# Shaping a minibinder against a Bacillales glyoxalase

The target is a glyoxalase from Bacillales, possibly one domain of the full protein. The site is a patch of helices, strands and loops where exposed hydrophobic side chains lie among charged and polar ones.

Target sequence: MNMIKGLLHAQITIPTGAEKEARAFYCDVLGLEEVSKPASLIDREGFWLKAGDRTLFVGVSDTEGRNAYLSYEVANIDDMRERLQSYGILLKECKAIPDYERFECFDPFGNILEFIMPISAFTYCS

Starting binder, 72 residues: NPFIGDTFKYKGFELELLSVERLPDGSVRLRFRLSERMRSELPDELDRASFINSSWRIDEETGELIITLRRQ

Predicted starting complex, target first:
């Protein structure tokens, strides 16, 4: 029996006053859809995003480090690489992981993102 | 920072991350090692980018690339 039923959402933090910049990155550059705050959390500073079947809370905090590390599965990793580089974003290319192509980068606040796409075992090395 | 010493890539350039510094105003400063070739060539590529809430410069004393991740 699994006592944990699954992940409900993830959270990253941004500094006070950075919501416009965070939307520019997460919504405009990455293409994530902003969704309404849950009614019980209307007073919590930040905004909510949809990433596939899960949600991401972008919360304001001046006391927490910007060192979140989240992985985003993408449909076309070459398209994501090219888009991020058009915005001047440097990419840490992957260490080898069998059956996946991936890279990492920083968001504008120092949080870490990984972008990952499954590939066949015979195509990533040939 | 776990990425210090790792190689980052930009349009075929390979850059080593030297430091990550959180500034008092909440911005984050990244420093990257540049070769002599990169110092002469990379600025033209970076000038073509559509930076969002970030900026770059070459540190005149060290020759390093500085990327500042910052809010407005």
């Amino acid at each position: 029996m699994n006592m944990i039923k699954g992940l409900l959402h993830a959270q990253i933090t941004i500094p006070t006053g950075a919501e416009k910049e965070a939307r520019a990155f997460y919504c405009d550059v990455l293409g994530l859809e902003e969704v309404s705050k849950p009614a019980s959390l209307i007073d919590r500073e930040g905004f909510w995003l949809k990433a596939g079947d899960r949600t991401l809370f972008v919360g304001v905090s001046d006391t927490e480090g910007r060192n979140a590390y989240l992985s985003y599965e993408v449909a076309n990793i070459d398209d994501m690489r090219e888009r991020l580089q058009s915005y001047g974003i440097l990419l840490k290319e992957c260490k080898a992981i069998p059956d996946y192509e991936r890279f990492e980068c920083f968001d504008p606040f120092g949080n870490i993102l990984e972008f990952i796409m499954p590939i066949s075992a015979f195509t990533y090395c040939s | 920072n776990p990425f210090i010493g790792d190689t980052f890539k930009y349009k075929g350039f390979e850059l080593e991350l030297l430091s990550v510094e959180r500034l008092p105003d909440g911005s984050v400063r990244l420093r990257f090692r540049l070769s002599e070739r990169m110092r002469s060539e990379l600025p033209d590529e970076l000038d073509r980018a559509s930076f969002i809430n970030s900026s770059w410069r070459i540190d005149e004393e060290t020759g390093e690339l500085i990327i500042t991740l910052r809010r407005q």

All structures and outcomes here are computed, not measured, with each effect inferred by comparing predicted interfaces. Every variant is built on the current lead, the best design up to that point.

## Around the target's loops

The binder's L69 rests against the target's F106. How does L69→V stack up against the starting design?

It falls behind in predicted binding, with no reliable placement on the target. Valine is shorter and may not reach the aromatic ring.

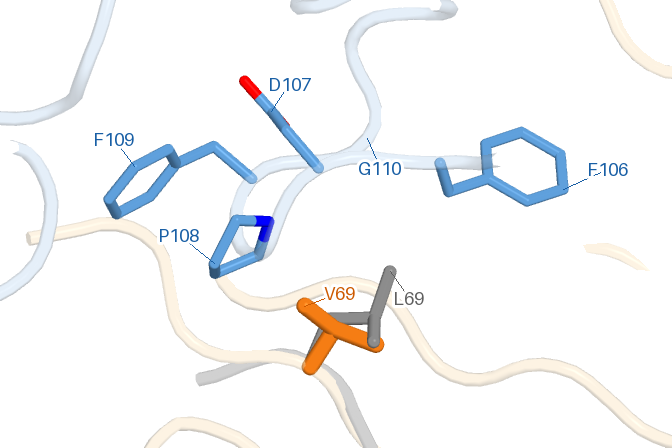
L69→V overlaid on the earlier pose near target F106 and P108, with the old side chain gray, the new one orange and target residues blue. Each close-up shows one of several predicted models, with close polar atoms joined by dashes; the description keeps to bonds found in a majority of the models.

The binder's F51, in a loop, lies against the target's G88. Does F51→H hurt binding?

No, it is predicted to help greatly, and this variant becomes the current lead. H51 still meets G88, while binder I52 gains target A24 and binder N53 gains target P108. Glycine leaves the backbone exposed, which may suit a smaller, more polar ring.

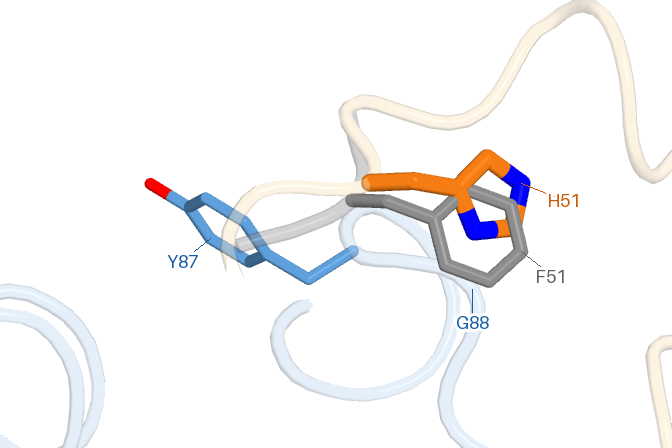
F51→H beside target Y87 and G88.

The binder's R22 grazes target R66 and F109, while its L46 makes no lasting contact. If I order R22→W/L46→Y, should I expect better or worse binding?

Much worse, and the model cannot settle on a complex. Either bulky aromatic could disturb the fold or the fit, and their effects cannot be separated here.

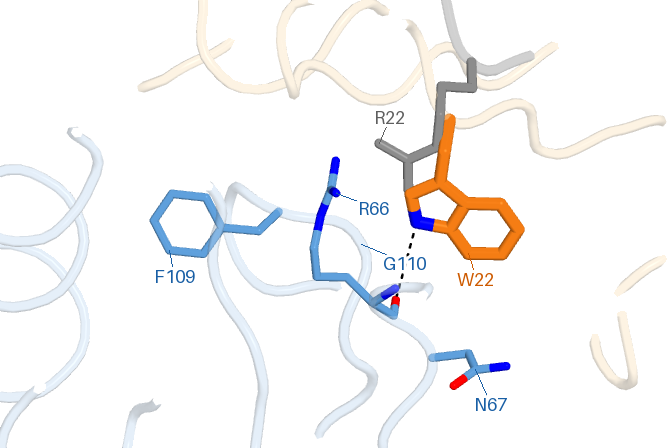
R22→W near target R66 and F109.

## The binder's first strand and its surroundings

The binder's Y10 hydrogen-bonds to the backbone of target Q85 and packs against Q85, G88, I89 and L90. In your opinion, does Y10→A push affinity up or down?

Sharply down in the prediction, with no dependable pose. Alanine lacks both the ring and the hydroxyl, so it probably leaves this surface uncovered.

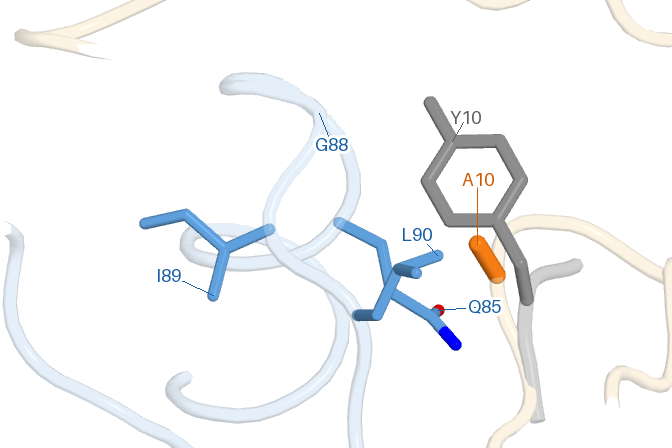
Y10→A facing target Q85, G88, I89 and L90.

With Y10→R replacing that same tyrosine against Q85 and L90, would you call the binder stronger or weaker?

Far weaker, the model suggests, and its placement is uncertain. Arginine has length and hydrogen-bond donors, but a flexible, charged chain seems a poor substitute for the aromatic ring.

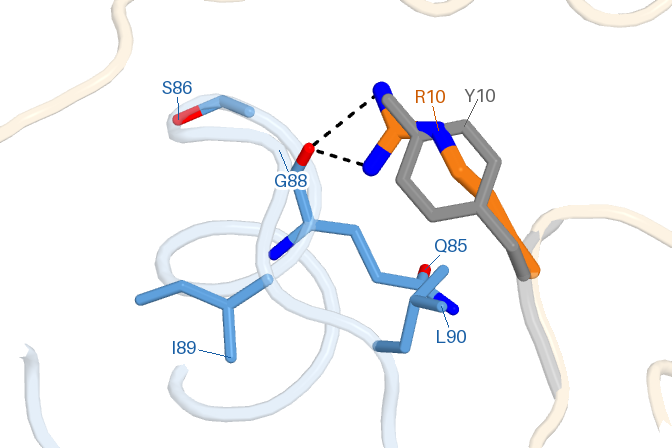
Y10→R near target Q85, G88 and L90.

The binder's L46 sits in a helix and has no consistent target partner. Can you tell me if L46→R compromises binding?

Yes, predicted binding suffers badly, and no clear pose emerges. Interface contacts do not explain this. Leucine may help hold the binder's own structure together, which would also fit the earlier variant containing Y46.

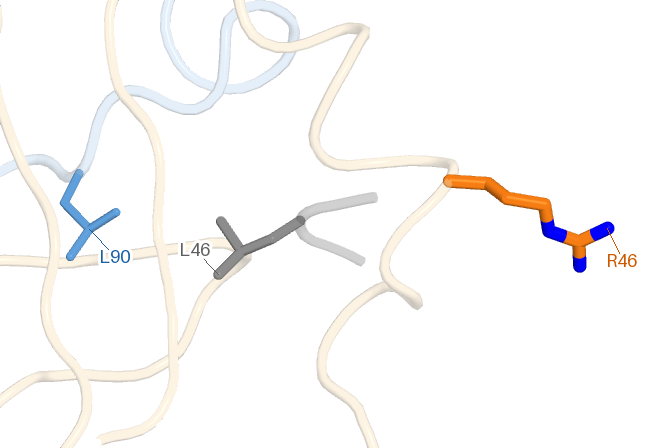
L46→R overlaid on the earlier pose, with target L90.

The binder's F8 covers target L90, L91, K92 and F106, next to Y10 on the Q85 to L90 stretch. How does F8→E/Y10→S compare with the current lead?

It is predicted to trail far behind, without a trustworthy pose. Both rings are gone and a charge faces a largely hydrophobic patch. Other mutations at Y10 are very costly alone, so the share due to E8 is unknown.

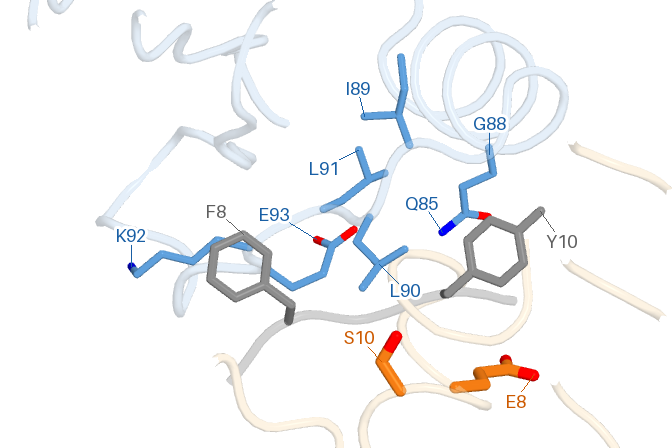
F8→E/Y10→S overlaid on the earlier pose along target Q85 and G88 to E93.

The binder's F3, in the N-terminal loop, touches target K92, E104, F106 and I112. Does F3→M harm binding?

Yes, severely in the model, which no longer places the binder with confidence. Methionine is hydrophobic too, so this surface probably favors a rigid ring over a flexible chain.

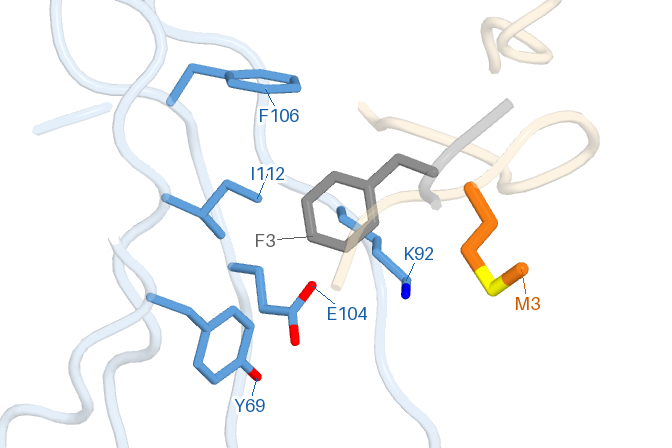
F3→M among target K92, E104, F106 and I112.

The binder's K11 leans on target Q85. Before I order K11→E, is it likely to bind better or worse?

Predicted binding is much worse, and the pose becomes uncertain. One contact with a neutral glutamine hardly explains that, though reversing the charge may be unfavorable near an acid-rich target.

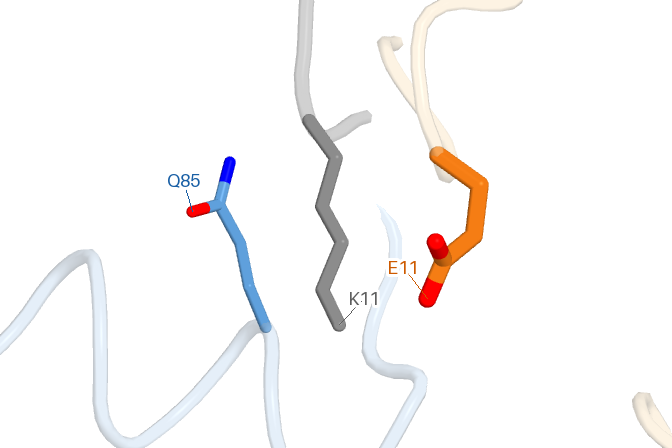
K11→E beside target Q85.

Binder F8 packs against target L90, L91, K92 and F106, while binder K9 pairs its backbone with L91 and touches E93. Which way do you think F8→L/K9→R moves affinity?

Down, according to the model. R9 keeps the lysine's contacts and adds a hydrogen bond involving the backbone with Q85, but L8 misses F106, and binder Y10 loses I89. The reduced packing is a plausible cause, although neither mutation is tested alone.

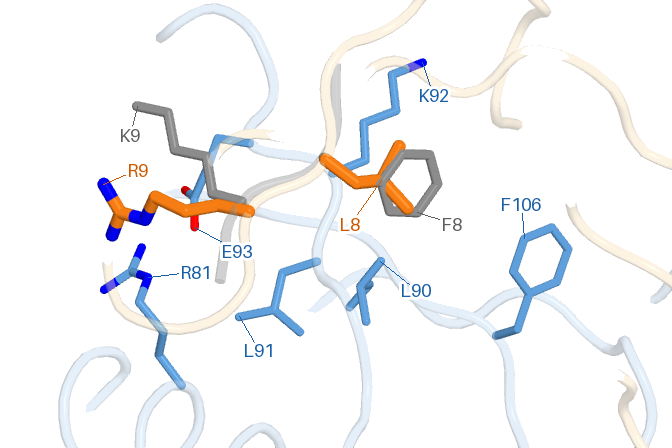
F8→L/K9→R near target L90 to E93 and F106.

## The binder's N-terminus and the surface around target G88

The binder's N1 only brushes target F106. Would N1→P make a stronger or weaker binder?

Stronger, by prediction, and it is carried into the current lead. P1 packs against target Y69 and hydrogen-bonds through its backbone to K92. Binder P2 now meets K92, F106 and I112, while binder F3 gives up K92, E104 and F106. Consecutive prolines may stiffen the terminus into a better-fitting shape.

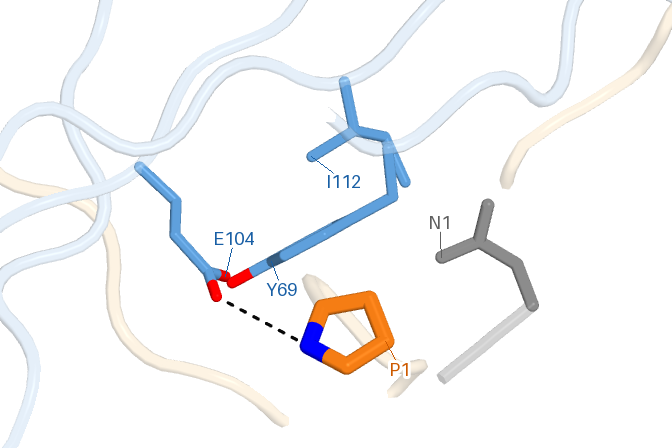
N1→P near target Y69, E104 and I112, with the old binder overlaid on the new pose.

Binder Y10 still bonds to the target's Q85 backbone and covers G88 to L90. Does Y10→H compromise binding?

Yes, the computed loss is large. H10 retains packing with Q85, G88 and L90 but loses I89 and the hydrogen bond. Taken with the other replacements, this suggests the site needs tyrosine's reach and hydroxyl as well as a ring.

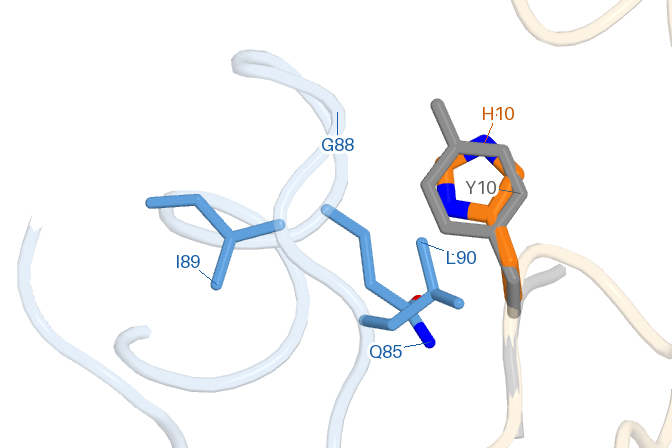
Y10→H against target Q85, G88, I89 and L90.

The binder's I52 contacts target A24 and Y87. Where does I52→V stand against the current lead?

Behind it in predicted binding. V52 keeps Y87 but loses A24, and binder N53 loses target E21. New contacts from binder V28 to target F109 and binder R70 to target A18 do not compensate. Isoleucine's extra carbon probably helps seat this loop.

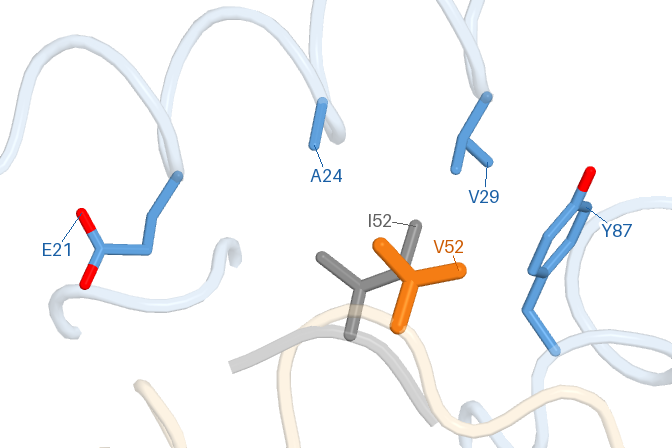
I52→V near target E21, A24 and Y87.

The binder's H51 sits against target G88. Does H51→Y hurt binding?

Yes, heavily in the prediction, and no convincing pose remains. Like the original phenylalanine, tyrosine may be too large for this spot.

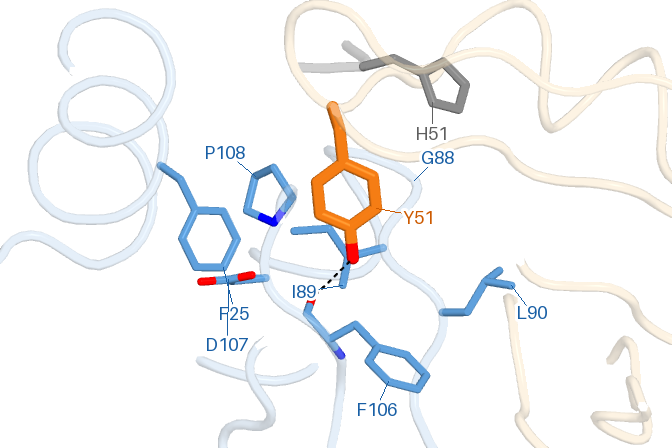
H51→Y near target G88, L90 and F106.

Suppose I order H51→Q, changing that same contact with target G88. Should it bind better or worse?

Much worse, the model predicts. Q51 loses G88 and only skims target Y87. Polarity alone seems insufficient, and histidine's compact, flat ring is likely part of the fit.

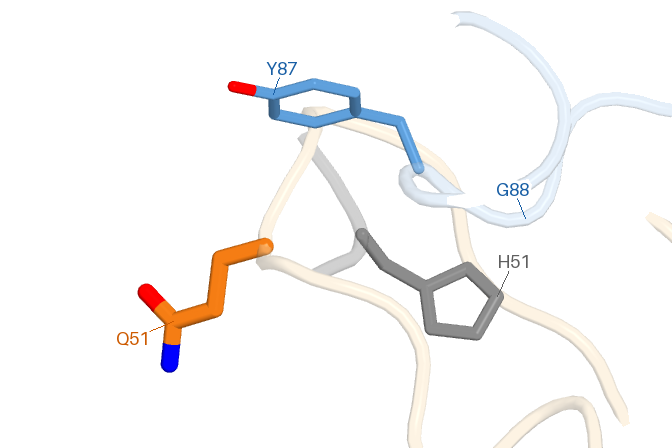
H51→Q beside target Y87 and G88.

The binder's F32, on its third strand, packs against target L90. What is your view of F32→V: affinity up or down?

Far down in the prediction, with the binder's position left unresolved. Valine probably leaves a gap beside L90 and may also loosen the binder's core.

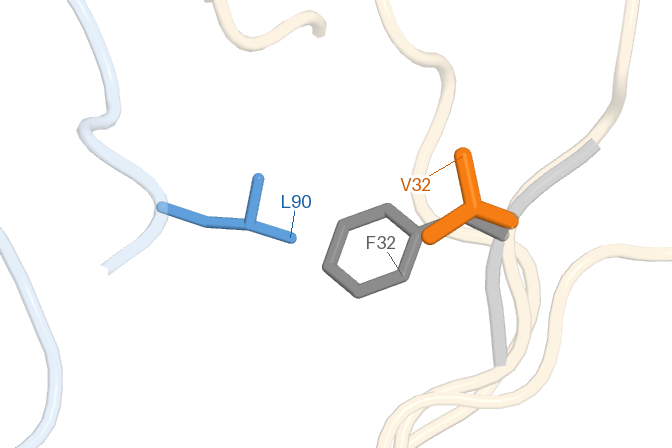
F32→V facing target L90.

Binder P1 touches target Y69 and makes a backbone hydrogen bond to K92. Would you call P1→R stronger or weaker?

Weaker, as modelled. R1 just grazes target I112, binder P2 loses its packing, and binder F3 returns to K92, E104 and F106. This resembles the arrangement with asparagine, supporting the idea that proline sets the shape of the terminus.

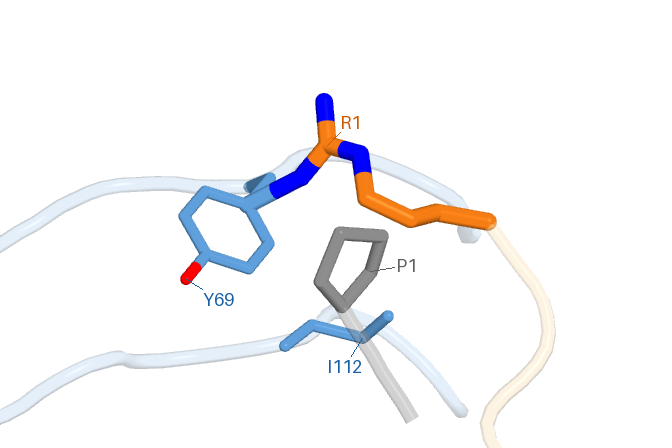
P1→R near target Y69 and I112, with the old binder overlaid on the new pose.

## The loop facing target S86 and Y87

Binder S50 pairs its backbone with target S86 and touches Y87. Binder N53 contacts target E21 and P108, hydrogen-bonding to the latter's backbone. Does S50→K/N53→F compromise binding?

No, it strengthens predicted binding, and both mutations enter the current lead. K50 keeps the serine's contacts. F53 gives up the hydrogen bond but packs among target E21, A24, F25, V29, Y87 and P108, while binder I52 loses A24. Filling this mostly hydrophobic pocket is the likely benefit, though F53 is not tested alone.

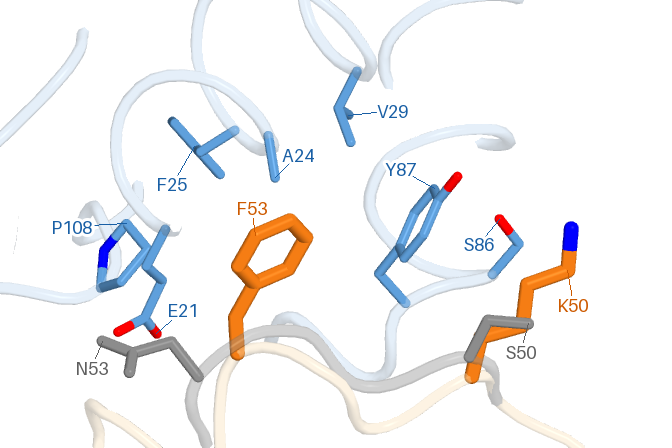
S50→K/N53→F among target E21, A24, F25, V29, S86, Y87 and P108.

Binder K50 holds the backbone bond to target S86 and the contact with Y87. How does K50→V stack up against the current lead?

Roughly level in predicted binding, so lysine stays. V50 makes the same contacts, suggesting that this position works mainly through its backbone.

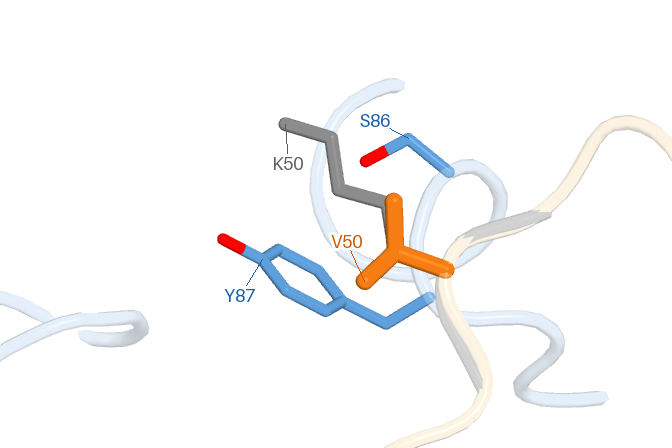
K50→V beside target S86 and Y87.

## The whole interface

The best design overall carries N1→P/S50→K/F51→H/N53→F. Its modelled interface is confident, and its predicted binding is far better than that of the starting design.

Final sequence: PPFIGDTFKYKGFELELLSVERLPDGSVRLRFRLSERMRSELPDELDRAKHIFSSWRIDEETGELIITLRRQ

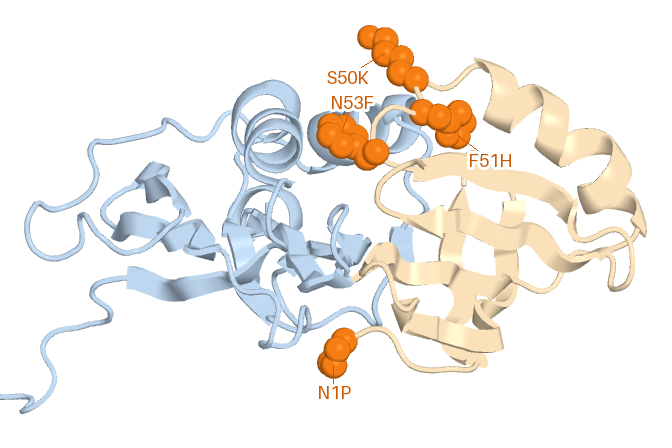
The final complex, with the target pale blue, the binder pale orange and side chains that differ from the start as orange spheres.

What does this target want from a binder?

The predictions favor substantial hydrophobic side chains over target L90 and F106, supplied by binder F8, F32 and L69. They also favor tyrosine at binder position 10, bonded to the target's Q85 backbone, and backbone pairing from binder 9 to target L91 and from binder 50 to target S86.

At the binder's N-terminus, the preference is for proline at 1, which brings P2 onto the target. In the loop facing target Y87, it is for isoleucine at 52, probably phenylalanine at 53, and histidine at 51, even though H51 shows no steady contact in the final model. Position 50 accepts lysine or valine.

The predictions argue against shrinking the hydrophobic contacts, replacing Y10, or putting a larger ring or glutamine at 51. They also disfavor methionine at 3, glutamate at 11 and arginine at 46, where even a residue with no steady target contact appears to matter.